The binder covers a mostly helical surface of a DUF2513 domain-containing protein from Pseudomonas, where many acidic side chains lie among a few basic and hydrophobic ones. It is a nanobody, and all three of its CDR loops reach the target. Every structure and binding effect here comes from computation rather than experiment.

Target sequence: MFRDLKLVKRVLIWLEENSPLSGVRRDELREGLLVTVSDSASFDYQLDLLTGGGFVRREPSLAGSDCFKLTWSGHDLLDRLNKES

Starting nanobody: EVQLVESGGGLVQPGRSLTLSCAASGFNISYVTMGWYRQAPGKQRELVAAISRRGTNYADSVKGRFTISRDNAKNSIYLQMNSLRPEDTALYYCALLERTRWRDGPYEVIYWGQGTQVTVSS

Predicted starting complex, target first:
Amino acid sequence: MFRDLKLVKRVLIWLEENSPLSGVRRDELREGLLVTVSDSASFDYQLDLLTGGGFVRREPSLAGSDCFKLTWSGHDLLDRLNKES
Amino acid sequence: EVQLVESGGGLVQPGRSLTLSCAASGFNISYVTMGWYRQAPGKQRELVAAISRRGTNYADSVKGRFTISRDNAKNSIYLQMNSLRPEDTALYYCALLERTRWRDGPYEVIYWGQGTQVTVSS
Repeated sequence: MFRDLKLVKRVLIWLEENSPLSGVRRDELREGLLVTVSDSASFDYQLDLLTGGGFVRREPSLAGSDCFKLTWSGHDLLDRLNKES
Repeated sequence: EVQLVESGGGLVQPGRSLTLSCAASGFNISYVTMGWYRQAPGKQRELVAAISRRGTNYADSVKGRFTISRDNAKNSIYLQMNSLRPEDTALYYCALLERTRWRDGPYEVIYWGQGTQVTVSS
């Protein structure tokens, strides 16, 4: 598995545009990005890299599924990726 | 397979109202941005209205007259068009939208519907 900066950028854009303060579940994000079954493993890998790097924060929820939120560093990464286009 | 099917177009007199519908299949509209575009004869397609989880936005030319809405249970979006004018005459398209380059820039259209004709004349 490699980093996919195009998919990473799509994740960050979606989170900035669509995420409430409480965050979003992984399945909501997957559906919002139209991730197919064949691309699901790559999507999960990119999200895990973003989380491990501090660009996205994973938080537990009362529903039993983790929620994901964009961090300050995640916004900075998106700004940089927008410049490099 | 993604499909977007518009309906509700027709011929109406100026000042009247019309509601357009777009039934989506192959994806869940509740997690994406959807929109309506229109193309008048001899002009480029232009965004009329968009709806996402964050809210709605409208072209200045239709603000206050048109309302975009969605029904997640029917996987459909609508365009309520009030106080119609001859300049609203166009082919209206439902679209699945995404921002992939610019934070507050224009949308990229991922899928287009076939379009439904709206004609406003006496």

Numbering runs sequentially along each chain, without an antibody scheme. Each candidate is built on, and compared with, the best design so far, which I call the template.

We begin in CDR3 with R99V/T100L/R103K. Binder R99 forms a salt bridge with target E17, R103 pairs with target E16 and D79, and T100 only grazes the surface. These substitutions are expected to weaken the complex. No reliable pose emerges, though losing the charge opposite E17 could contribute.

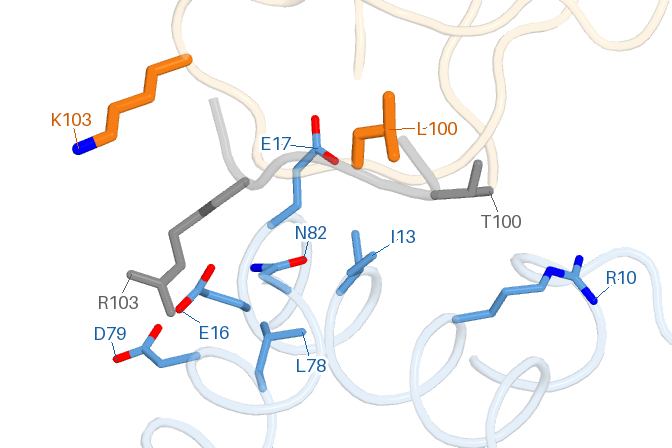
R103K and T100L laid onto the template's pose near target R10, E16 and D79, with old side chains gray, new ones orange and target residues blue. Throughout, dashed lines are the polar contacts of just the one model drawn; the text follows the consensus of the predictions, so the two can differ.

Y31R/R99K/Y107R changes CDR1's Y31, which packs against target E28 and E31 and makes a backbone hydrogen bond to target W14, along with CDR3 residues near target E17. Introduce these and you get a steep decline in predicted binding. The model cannot place the binder with confidence; extra positive charge apparently is not enough, even on an acidic surface.

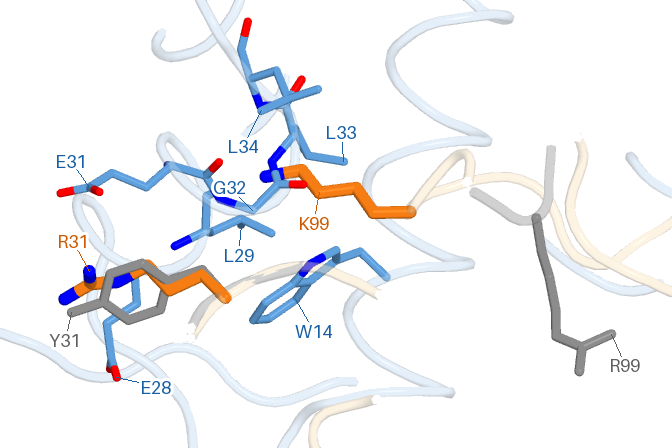
Y31R and R99K laid onto the template's pose, with target W14, E28 and E31.

Y31A/R53T/L96I removes the same ring, the CDR2 arginine paired with target E28, and the CDR3 leucine resting on target L34. This variant is modelled as a far weaker binder than the template. Its pose is uncertain, and with every loop altered, the blame cannot be assigned.

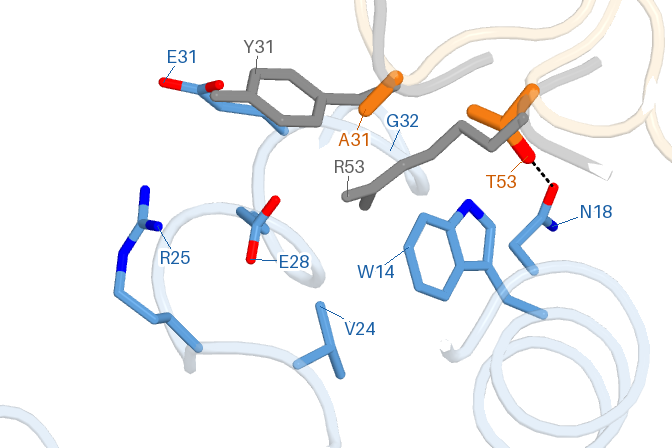
Y31A and R53T with target W14, N18, E28 and E31.

Y31K/R103S replaces the ring lying on target E28 and E31 and the arginine bridging target E16 and D79. The pair is expected to weaken the complex severely. Again there is no dependable pose, plausibly because lysine lacks the flat face and serine the reach and charge.

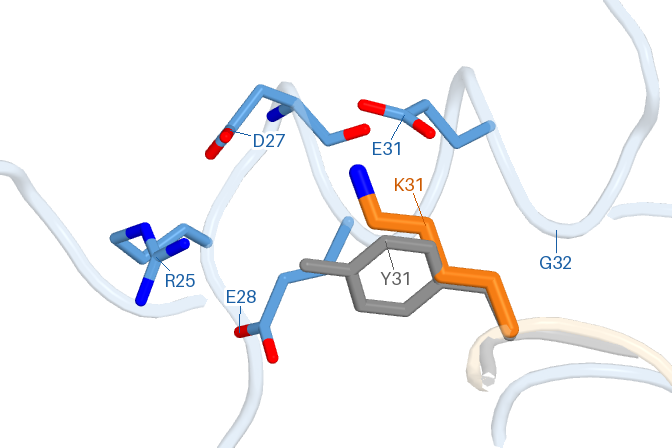
Y31K laid onto the template's pose beside target E28, E31 and G32.

R99P/W102Y changes the partner of target E17 and a CDR3 tryptophan that brushes target N82. Make both and you get essentially no shift in computed binding, so the template stays. P99 and Y102 hardly reach the target, but binder R101 now pairs with target E16 and D79 and leans on target L78, perhaps offsetting the lost bridge.

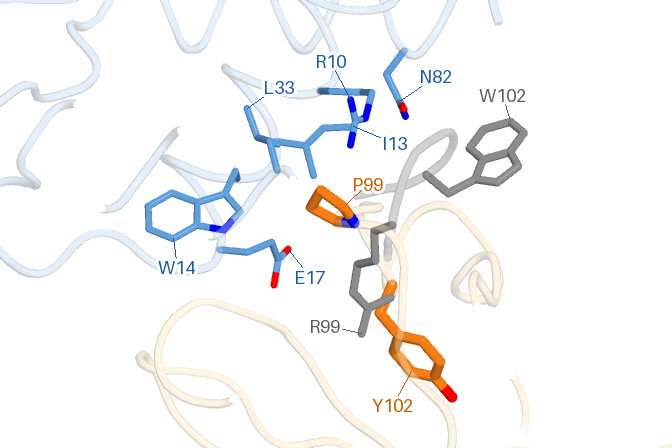
R99P and W102Y with target I13, W14, E17 and N82.

E98D/Y107F shortens the CDR3 acid paired with target R10 and takes the hydroxyl from a tyrosine skimming target E17. The variant is predicted to bind about as well as the template and is not kept. D98 holds the salt bridge, while F107 makes no lasting contact. New contacts from binder V32 and T100 may balance the loss of R53's bridge to target E28.

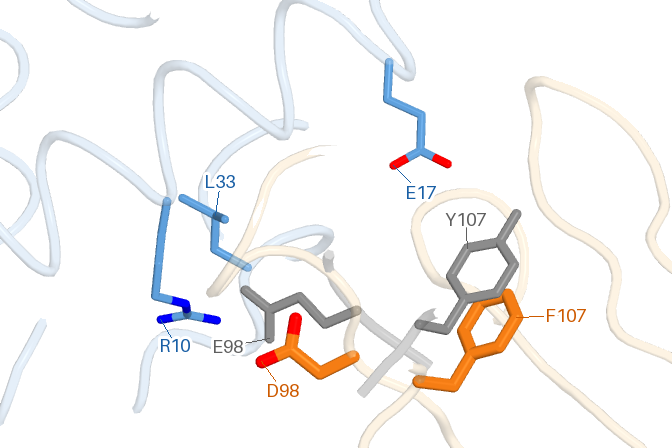
E98D and Y107F with target R10, E17 and L33.

In CDR2, R53V/G55R replaces the arginine paired with target E28 and a glycine with no steady contact. This is expected to strengthen the complex, and it becomes the template. V53 lies against target N18 and makes a backbone hydrogen bond to it, while R55 merely grazes target E17. In CDR1, N28 gains a hydrogen bond to target E31 and V32 meets target L34, so the compact valine may let both loops settle better.

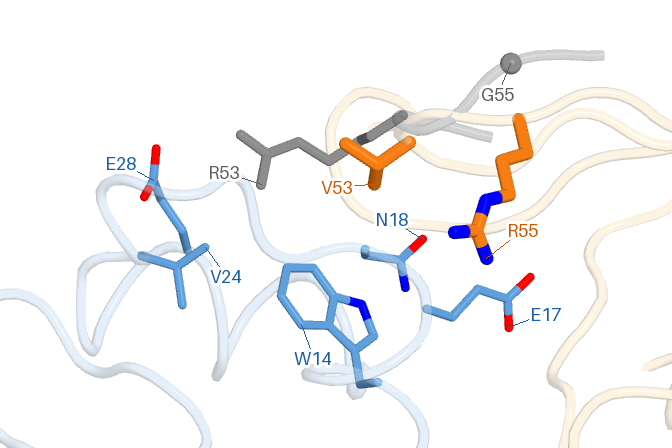
R53V and G55R with target E17, N18 and E28.

T33N/R103K alters a CDR1 threonine with no regular partner and the arginine at target E16 and D79. Introduce them and predicted binding declines. N33 scarcely reaches the target, while K103 keeps the salt bridges and adds contacts with target L78 and N82. The contacts do not explain the loss.

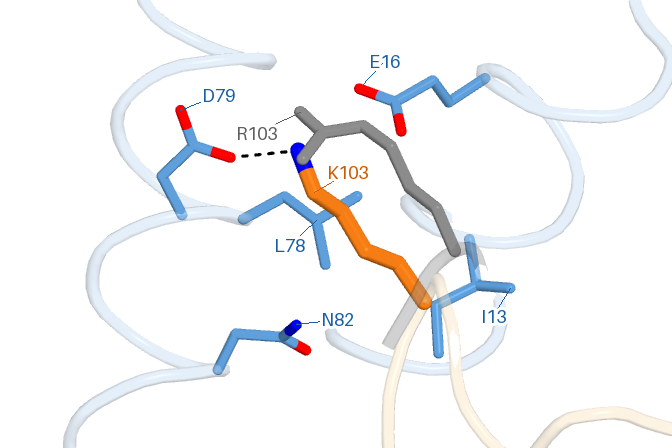
R103K among target E16, L78, D79 and N82.

F27M/Y31H changes two CDR1 aromatics, F27 now only brushing target L34 and Y31 lying on target E28 and E31. This variant is computed to be a weaker binder than the template. M27 packs against L34 and H31 hydrogen-bonds to E31, but binder N28 loses its own bond to E31 and V32 leaves target G32. The rearrangement may cost more than it gains.

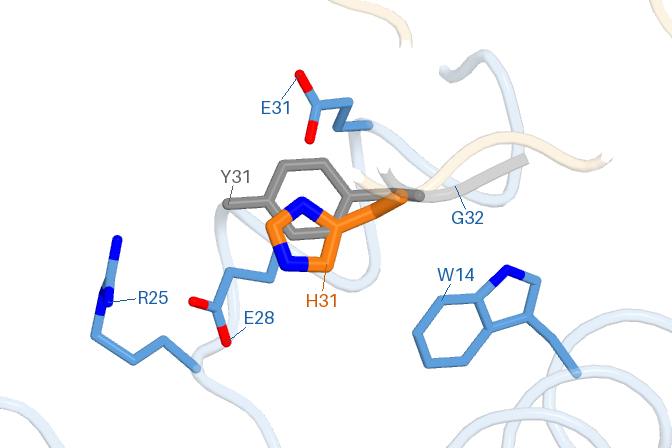
Y31H with target W14, E28, E31 and G32.

Y31F/T100L takes the hydroxyl off that same tyrosine and enlarges a threonine that skims target K9 and I13. The substitutions are expected to strengthen the complex, and both are carried forward. F31 preserves the tyrosine's contacts, and L100 packs against target R10. The hydroxyl looks dispensable and the added packing probably helps, though neither change is tested alone.

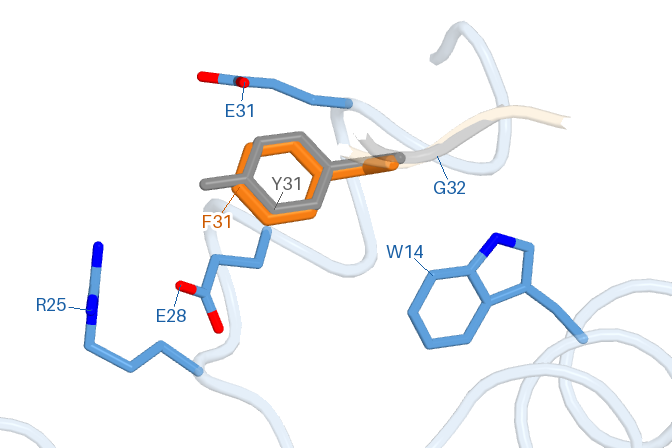
Y31F with target W14, E28 and E31.

S52R/L100K/W102D replaces that leucine on target R10, a CDR2 serine grazing target E17 and N18, and the loosely engaged tryptophan. Put these in and you get an improvement in predicted binding, and a new template. R52 stays peripheral, and K100 still lies along R10 despite their like charges. D102 hydrogen-bonds to target N82, R101 gains a backbone bond to target S85, and R103 adds packing with target I13 and N82. A better seated CDR3 tip may outweigh any repulsion.

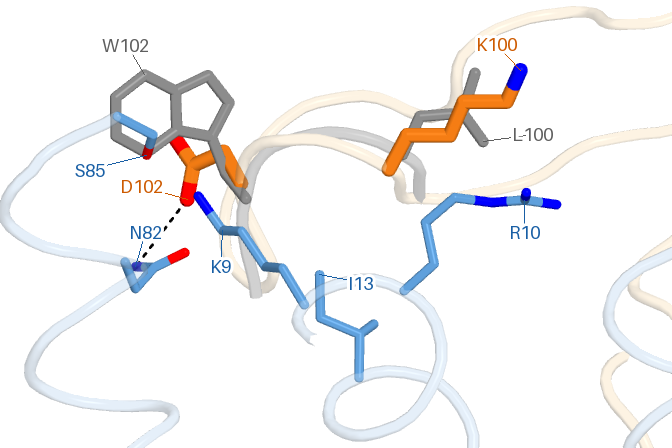
L100K and W102D with target R10, I13, N82 and S85.

V53L/R103H enlarges the valine on target N18 and replaces the arginine that bridges target E16 and D79 while lying against target I13, L78 and N82. The variant is predicted to bind far more weakly than the template. L53 adds contact with target W14, but H103 only brushes N82. A short, mostly neutral histidine probably cannot serve those acids.

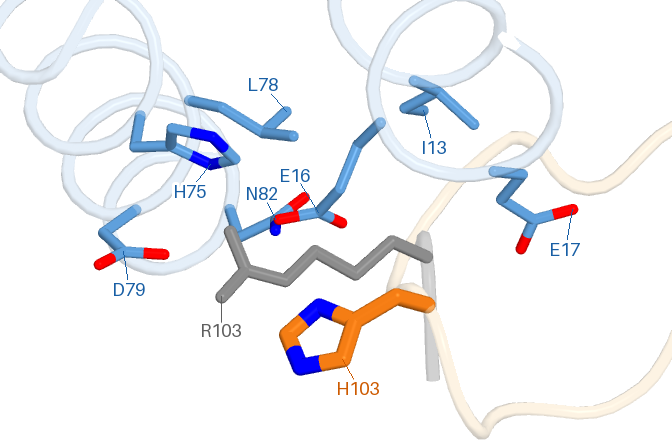
R103H with target I13, E16, L78, D79 and N82.

R52H/K100Y/R103L changes peripheral R52, the lysine along target R10 and, again, the partner of target E16 and D79. This set is expected to weaken the complex greatly. No trustworthy pose results, but leucine cannot form salt bridges, which is a likely part of the cost.

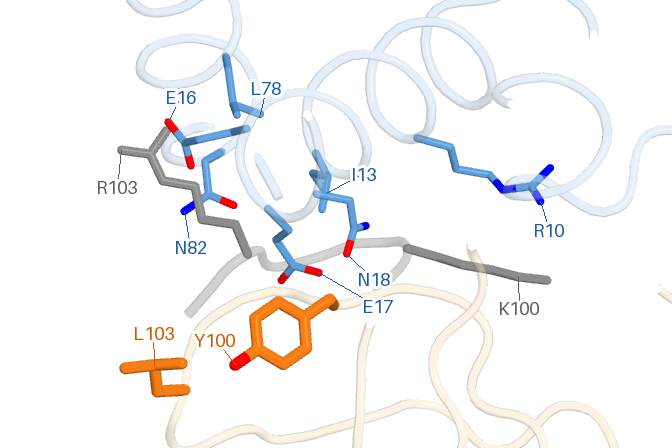
R103L and K100Y laid onto the template's pose near target R10, E16 and L78.

R52Y/E98Y/D102T replaces R52 together with the acids that engage target R10 and N82. Introduce all three and computed binding falls sharply. The binder's placement is unresolved, so I can only suspect the loss of those polar pairings.

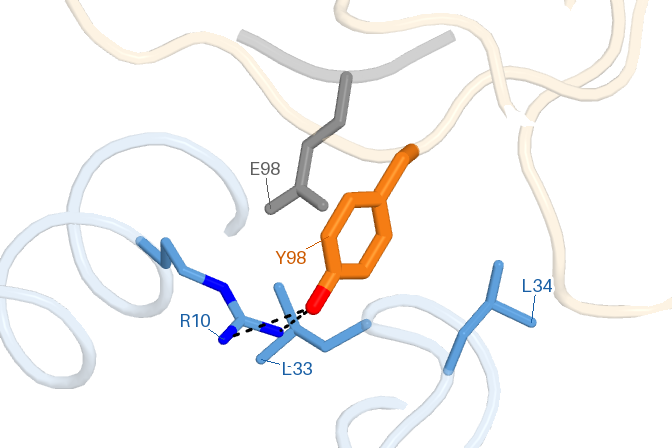
E98Y with target R10, L33 and L34.

E98D/R101N/D102Y alters the same acids and the arginine making backbone hydrogen bonds to target K9 and S85. This variant is modelled as a much weaker binder than the template. D98 keeps R10 and N101 keeps K9, but the bonds from positions 101 and 102 to target S85 and N82 go, and binder D104 comes close to target E17. A loosened tip and repulsion between acids could both matter.

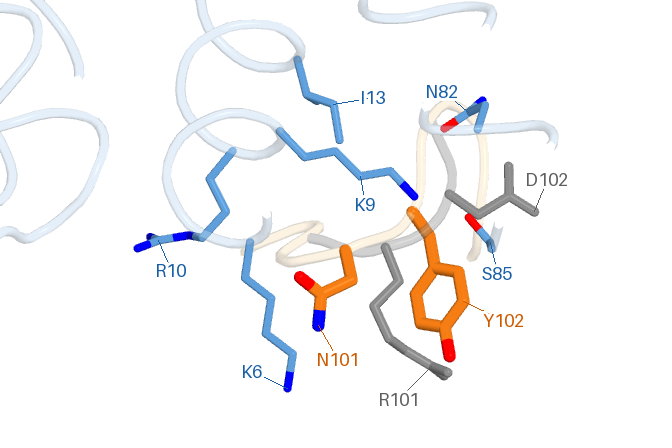
R101N and D102Y with target K9, I13, N82 and S85.

R52L/R99H/D102Y changes lightly engaged R52, the partner of target E17 and the aspartate bonded to target N82. The combination is expected to leave the complex far weaker. L52 remains marginal, H99 rests on target I13 and E17, and Y102 finds no stable contact. New salt bridges from binder R55 and R101 apparently cannot make up for what is lost.

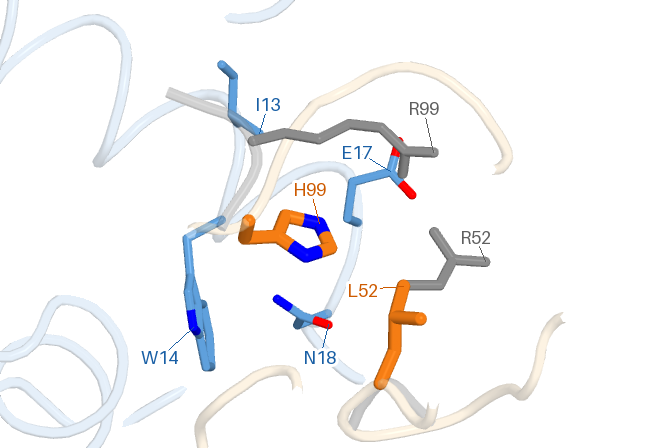
R99H and R52L with target I13, W14, E17 and N18.

R54S/L96F shortens a CDR2 arginine lying on target P20 and enlarges the leucine on target L34. Make these and you get a large drop in predicted binding. S54 only grazes target N18, and F96 holds L34 while binder V32 loses it. Either the missing P20 contact or crowding by the ring could be responsible.

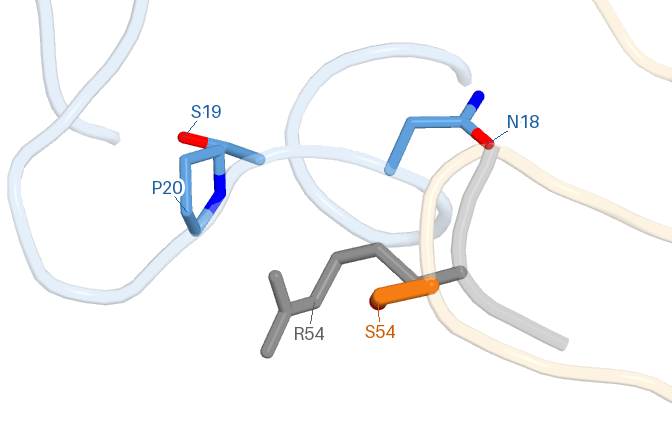
R54S with target N18, S19 and P20.

The best design overall carries Y31F/S52R/R53V/G55R/T100K/W102D. It is predicted to bind far better than the start, with a confidently modelled interface.

Final sequence: EVQLVESGGGLVQPGRSLTLSCAASGFNISFVTMGWYRQAPGKQRELVAAIRVRRTNYADSVKGRFTISRDNAKNSIYLQMNSLRPEDTALYYCALLERKRDRDGPYEVIYWGQGTQVTVSS

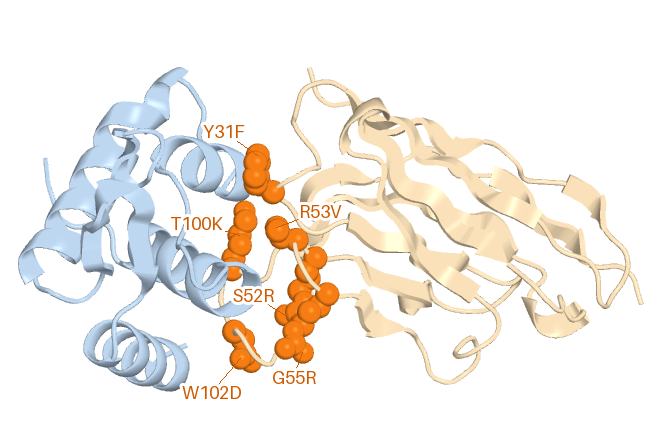
The whole final complex, with the target pale blue, the binder pale orange and side chains that differ from the start as orange spheres.

For this target, the predictions favor a CDR3 whose main charges meet their opposites: arginine at 103 for target E16 and D79, an acid at 98 for target R10, and arginine at 99 for target E17, although one candidate loses that last bridge without evident cost. Aspartate at 102 suits target N82. Every candidate that replaces R103 or D102 fares worse, though always with other substitutions present.

Elsewhere they favor close packing: phenylalanine or tyrosine at 31 against target E28 and E31, binder F27, V32 and L96 around target L34, a compact valine at 53 on target N18, and arginine's long side chain at 54 on target P20. With the same caution about combined changes, they argue against small or basic residues at 31, extra bulk at 96, trimming 54, and giving up a packed ring for positive charge simply because the surface is acidic.